# Side-chain swaps in a minibinder against Ttg2F

The target was the toluene tolerance protein Ttg2F, from Gammaproteobacteria.

Target sequence: MQTDHIEQRLSEHFPESDVAVSGDGSHFDVRVVSAAFAGLRAVKRQQLVYAAVNDWIRDGSLHAINIKAITPEEAQA

Starting minibinder: SFFLGFYESDRGLFELRPILEDGQPIFVGRVYRKLDPNNPKDVELIKEYRAPYSSEDELDEHFDVADRIIEEFENQ

Co-folded model of the target and the binder:
Amino acid sequence: MQTDHIEQRLSEHFPESDVAVSGDGSHFDVRVVSAAFAGLRAVKRQQLVYAAVNDWIRDGSLHAINIKAITPEEAQA
Amino acid sequence: SFFLGFYESDRGLFELRPILEDGQPIFVGRVYRKLDPNNPKDVELIKEYRAPYSSEDELDEHFDVADRIIEEFENQ
Repeated sequence: MQTDHIEQRLSEHFPESDVAVSGDGSHFDVRVVSAAFAGLRAVKRQQLVYAAVNDWIRDGSLHAINIKAITPEEAQA
Repeated sequence: SFFLGFYESDRGLFELRPILEDGQPIFVGRVYRKLDPNNPKDVELIKEYRAPYSSEDELDEHFDVADRIIEEFENQ
């Protein structure tokens, strides 16, 4: 799995978002900045990000991601 | 500082991870209590929730269960 594939998938799933992905092919750090997270509890934000990549988790292509899911307002603070 | 599926509050550390274990998709949720505000590694496992899933709907249900567990912990 490559970082640009994860970034592209997340950008498609979260329109008008800012997505940054880093990692070593097995473990990835993912930052998604999206207004879609406004008013959502942390668990719900995690759920939404995992929904975008769960197929890769189920087939073994993606093992581990660390998710930071924040709003644009939170990103500027 | 965020490990796969972890997030935290003032009182707790929470792990939420859909994983593949021996070819079986498993949702893992864990709640830890923070024991020392000056030592972030000092935590106690309070509850573990593990459940297999075979569909996105089942995974969504497991996230809902974990959210209720976390909410109950936070409201005590």

Every structure here, and every gain, loss or tie, was estimated by computation rather than measured.

## Ser55Tyr/Leu59His

The first binder mutant, Ser55Tyr/Leu59His, was expected to hurt badly relative to the starting design, our initial incumbent. Loop residue Ser55 had only grazed the target's Arg58, while helical Leu59 had rested against the target's Asn54. With rings at both positions, the binder could not be placed reliably, and neither swap could be blamed alone.

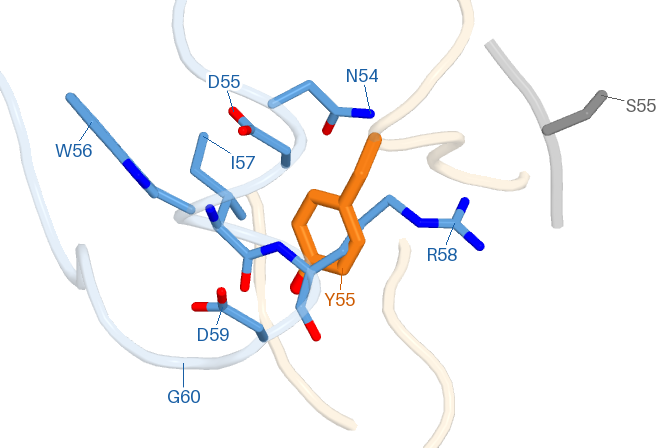
Ser55Tyr is laid onto the earlier pose near target Asn54 and Arg58, with the old side chain gray, the new one orange and target residues blue. Throughout, dashed lines are the polar contacts of just the one model drawn; the discussion ignores those that don't recur across predictions.

## Pro25Asp

Pro25Asp was expected to make little difference. In the second strand, proline's packing against target Arg58 became a salt bridge. But the pose shifted: binder Leu20 and Tyr53 left Arg58, and Tyr53 lost its hydrogen bond to target Asn54. Those losses may have cancelled the new charge pair, and proline stayed.

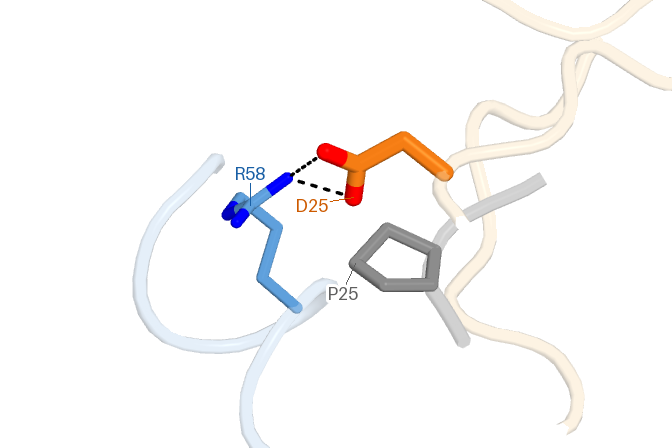
Pro25Asp is shown beside target Arg58.

## Leu4Ile/Tyr53Arg

Together, Leu4Ile/Tyr53Arg were expected to hurt severely. Both sat in binder loops, where Leu4 had brushed target Asn66 and Tyr53 had engaged target Asn54 and Arg58. No dependable pose emerged. An arginine beside Arg58 might have been repelled, although the pairing left that untested.

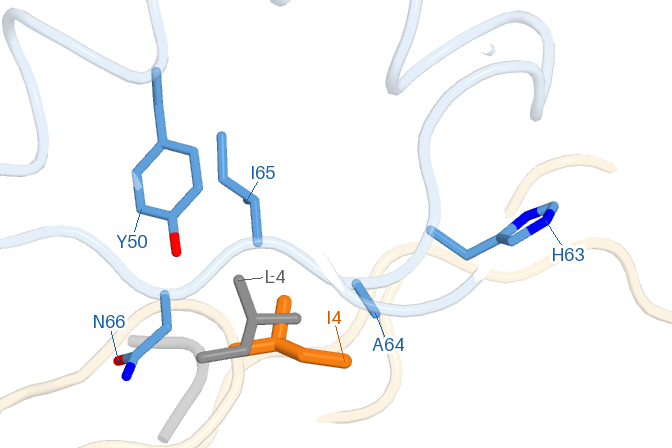
Leu4Ile appears with target Tyr50 and His63 through Asn66.

## Gly5Ala/Phe63Leu

The mutant Gly5Ala/Phe63Leu was expected to hurt greatly. The binder's Gly5 had scarcely reached target Gln46, whereas its helical Phe63 had lain against Gln46, Gln47 and Tyr50. Adding a methyl group to the loop while removing that ring left no convincing complex.

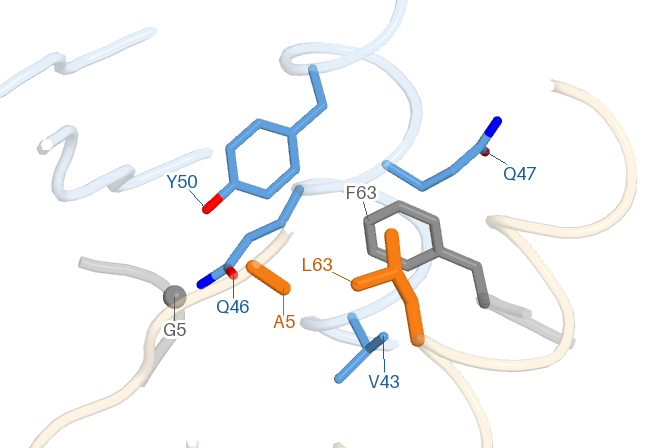
Gly5Ala/Phe63Leu is drawn with target Val43, Gln46, Gln47 and Tyr50.

## Asp60Leu/Phe63Tyr

Asp60Leu/Phe63Tyr, both in the helix, was expected to hurt. Leucine could not reproduce Asp60's hydrogen bond to target Gln47, and tyrosine added a hydroxyl to a ring already nestled against the target. Either might explain why the pose became uncertain.

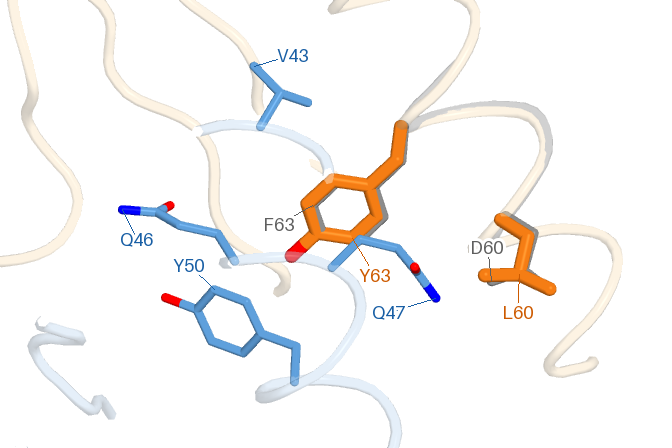
Target Val43, Gln46, Gln47 and Tyr50 accompany Asp60Leu/Phe63Tyr.

## Asp60Gln/Glu71Tyr

The pair Asp60Gln/Glu71Tyr was also expected to hurt. Glutamine could still hydrogen-bond in principle, but offered target Gln47 a longer, uncharged partner. Tyrosine replaced a glutamate at the fringe of target Arg41. Without a trustworthy pose, the contacts could not settle the cause.

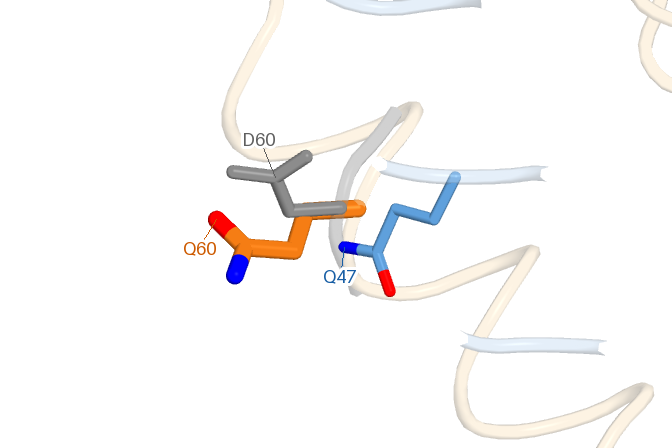
Asp60Gln is shown next to target Gln47.

## Tyr53Val

On its own, Tyr53Val was expected to hurt. Tyrosine had hydrogen-bonded to target Asn54 and leaned on target Arg58; with valine, the binder had no clear placement. This loop position probably needed the reach and polar tip that a short, branched side chain lacks.

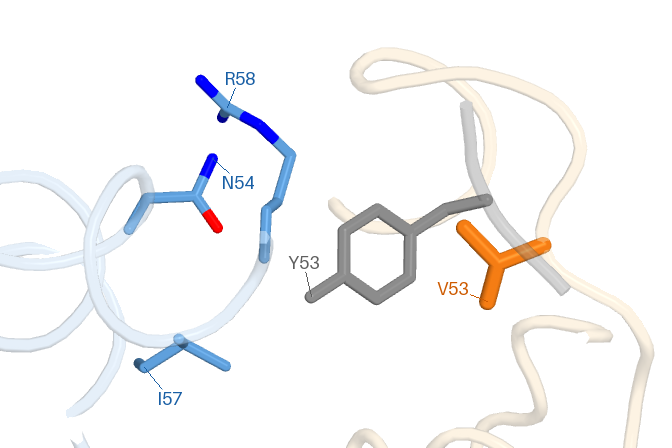
Tyr53Val appears among target Asn54, Ile57 and Arg58.

## Phe63Leu

Phe63Leu alone was expected to hurt a great deal. The ring's contacts with target Gln46, Gln47 and Tyr50 gave way to an unresolved pose, so the earlier loss had not required Gly5Ala. Hydrophobicity was apparently insufficient here, perhaps because a broad, flat face covers neighbouring amides and a tyrosine better than leucine does.

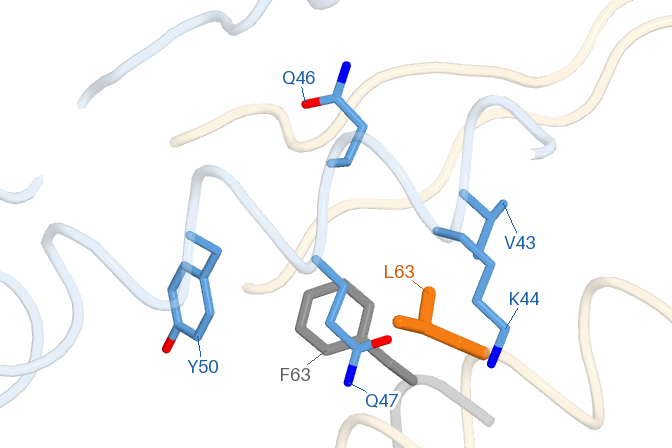
Phe63Leu is drawn with target Val43, Lys44, Gln46, Gln47 and Tyr50.

## Leu4Met/Tyr53Pro

Leu4Met/Tyr53Pro was expected to hurt sharply, and gave no reliable complex. Methionine replaced a leucine only marginally in touch with target Asn66. Proline removed the side chain serving target Asn54 and Arg58 and may also have distorted the loop, though its share of the damage was unknown.

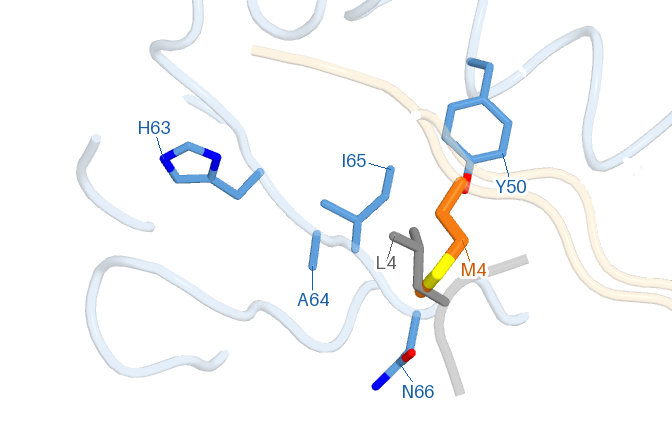
Leu4Met is laid onto the earlier pose near target Tyr50 and His63 through Asn66.

## Leu4Tyr

Leu4Tyr was expected to help greatly. Where leucine had merely skimmed target Asn66, tyrosine settled against His27, Ala64, Ile65 and Asn66. The binder's Gly5 also gained a backbone-to-backbone hydrogen bond with target Ile65, and its Leu16 reached target Gln46.

The larger ring plausibly anchored a loosely engaged loop, bringing its backbone close enough to pair with a target strand. Tyrosine suits such a partly polar surface, since it offers a packing face while tolerating water. This mutant became the incumbent.

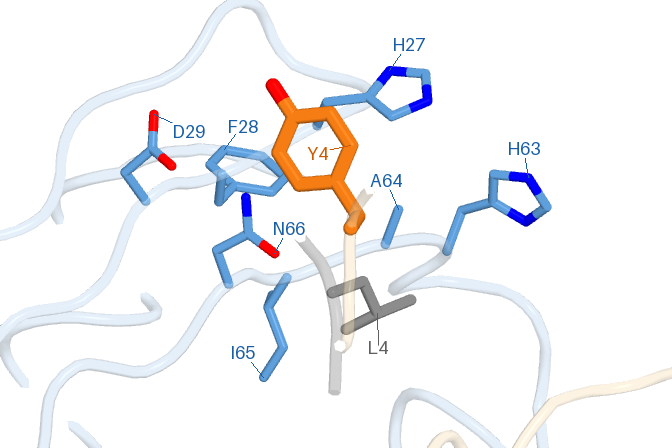
Leu4Tyr appears with target His27 through Asp29 and His63 through Asn66.

## Leu20Ala/Asp60Asn

Added to the Tyr4 incumbent, Leu20Ala/Asp60Asn was expected to hurt badly. Asn60 kept the hydrogen bond to target Gln47, but Ala20, in the first strand, gave up leucine's contact with target Arg58 and hardly reached Ile57. Binder Tyr4, Pro18 and Tyr53 also lost packing against target His27, Ile57 and Asn54, respectively. This suggested trouble from the shortened leucine, although the missing charge at position 60 could have contributed.

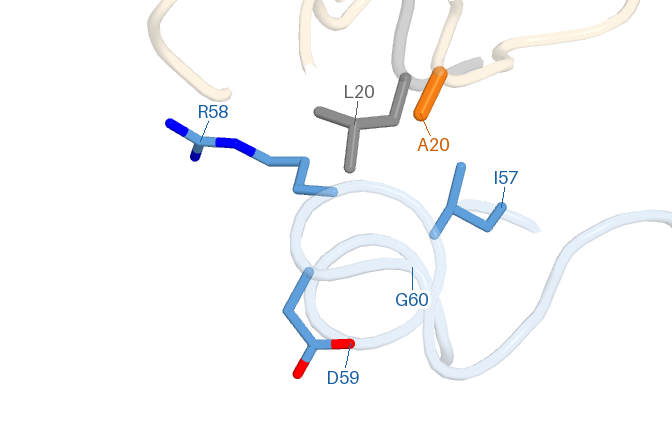
Leu20Ala is shown with target Ile57 through Gly60.

## Arg17Ile/Leu20Ser

In the first strand, Arg17Ile/Leu20Ser was expected to hurt severely. Arg17 had made glancing contact with target Tyr50, His63 and Ala64, and Leu20 had supported target Arg58. The mutant's placement was uncertain. A small residue at position 20 had again accompanied a large loss, but again alongside another swap.

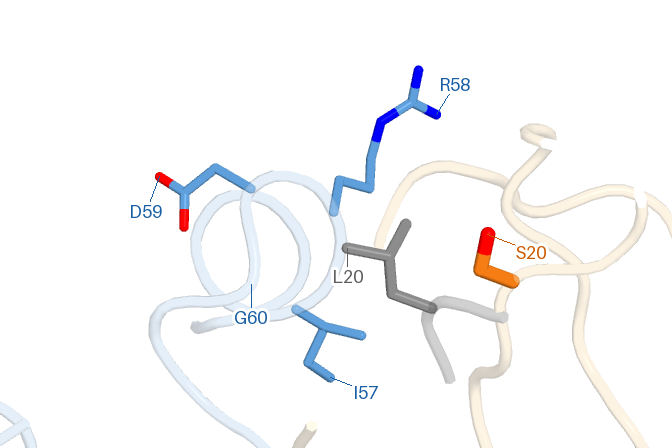
Leu20Ser is laid onto the earlier pose beside target Ile57 through Gly60.

## Ile19Val/Asp67Trp

The combination Ile19Val/Asp67Trp was expected to hurt heavily. Strand residue Ile19 had been peripheral to target Ile57, while helical Asp67 had formed a salt bridge with target Arg41 and touched Val43. No credible pose remained. Trading that small acid for a bulky, neutral ring seemed the likelier cause, though it was not isolated.

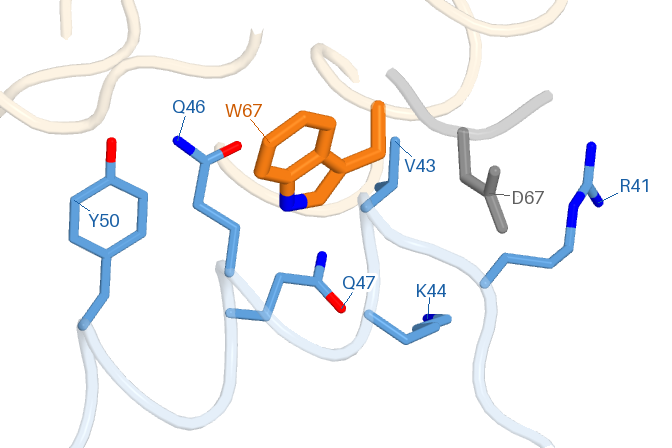
Asp67Trp is drawn with target residues including Arg41, Val43 and Lys44.

## Tyr7Ile/Glu71Gln

Tyr7Ile/Glu71Gln was expected to help. In the loop, Ile7 kept tyrosine's contacts with target Ala42 and Val43 and added Gln46, while helical Gln71 closed up against target Arg41. Binder Phe2 newly met target Lys68, Ile70 and Glu74. In exchange, binder Tyr4 left target His27, Gly5 lost its bond to target Ile65, and Leu16 left target Gln46.

A compact aliphatic side chain may have fitted the small hydrophobic patch and let the loop resettle, but the credit belonged to the pair. Both swaps joined Tyr4 in the incumbent.

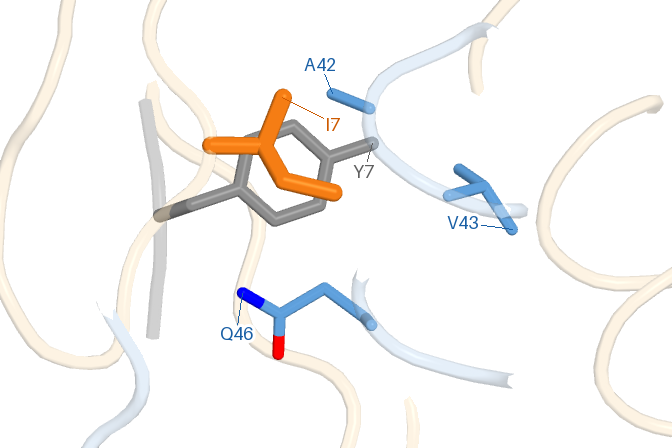
Tyr7Ile appears beside target Ala42, Val43 and Gln46.

## Glu56Gln

Glu56Gln was expected neither to help nor to hurt appreciably. The helical glutamate had lacked a steady partner, and glutamine reached target Ala51. That small contact apparently added little, so the incumbent stood.

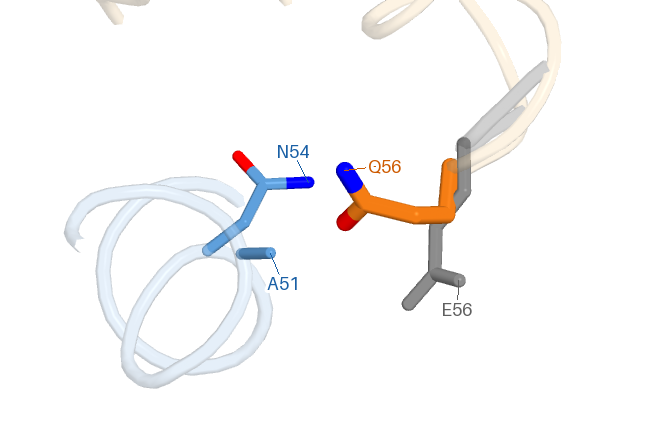
Glu56Gln is shown with target Ala51 and Asn54.

## Ser54Glu/Glu56Gln

With Ser54Glu/Glu56Gln, essentially no change was expected. Gln56 again met target Ala51, and Glu54 preserved serine's hydrogen bond to target Arg58. That bond used the binder's backbone, which probably explained its survival. Neither swap was carried forward.

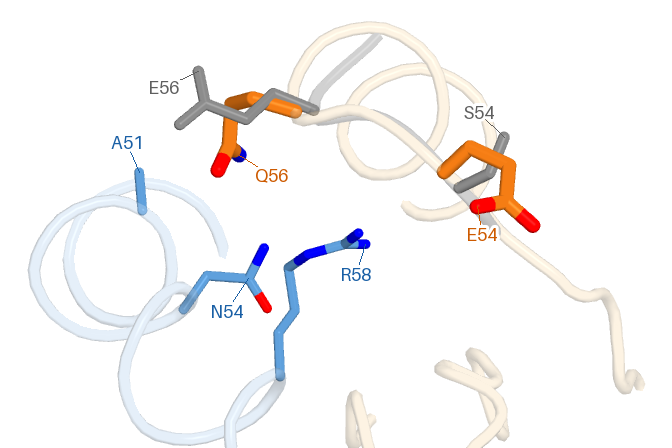
Ser54Glu/Glu56Gln is drawn with target Ala51, Asn54 and Arg58.

## Ser54Tyr

Ser54Tyr was expected to hurt greatly. Serine's backbone had bonded to target Arg58, but the tyrosine mutant could not be positioned with confidence. Since glutamate had been tolerated, the bulky ring may have crowded or reshaped the loop; the contacts alone did not say.

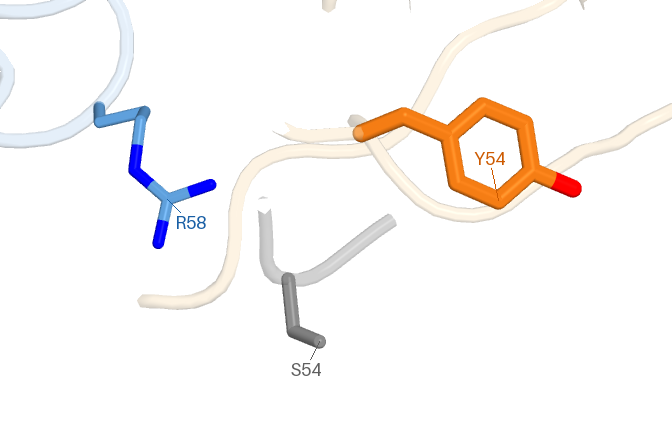
Ser54Tyr is laid onto the earlier pose near target Arg58.

## Leu4Tyr/Tyr7Ile/Glu71Gln

The best design overall carried Leu4Tyr/Tyr7Ile/Glu71Gln, which together were expected to help greatly relative to the start.

Final sequence: SFFYGFIESDRGLFELRPILEDGQPIFVGRVYRKLDPNNPKDVELIKEYRAPYSSEDELDEHFDVADRIIQEFENQ

In its confidently modelled interface, binder Tyr4 lay against target Asp29, Val30, Arg31, Asn66 and Lys68, and binder Gly5 paired with the backbone of target Ile67. These partners differed from those seen when Tyr4 first appeared, suggesting that the loop had slid along the strand. Binder Arg17 hydrogen-bonded to target Asn66 and the backbone of Ile65.

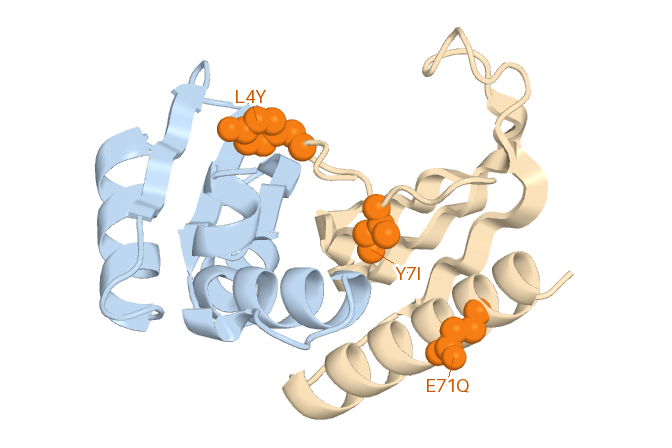
The final complex shows the target in pale blue and the binder in pale orange, with side chains changed from the start as orange spheres.

## What the predictions favored

Against the target's strands, the predictions favored tyrosine at binder position 4, the only single swap expected to help, with Phe2 packing nearby and Gly5 supplying a backbone bond. Around target Arg41 through Tyr50, they favored aromatic Phe63 on the binder and, jointly, aliphatic Ile7 and neutral Gln71. The binder's short acids, Asp60 and Asp67, remained as partners for target Gln47 and Arg41, although they were changed only in pairs.

Around target Asn54 and Arg58, the predictions favored keeping the binder's Tyr53, with its ring and hydroxyl, and probably a side chain as substantial as Leu20. The clearest things to avoid were leucine at binder position 63, valine at 53 and tyrosine at 54. An extra contact, whether a salt bridge from position 25 or light packing from position 56, was not enough by itself to improve predicted binding.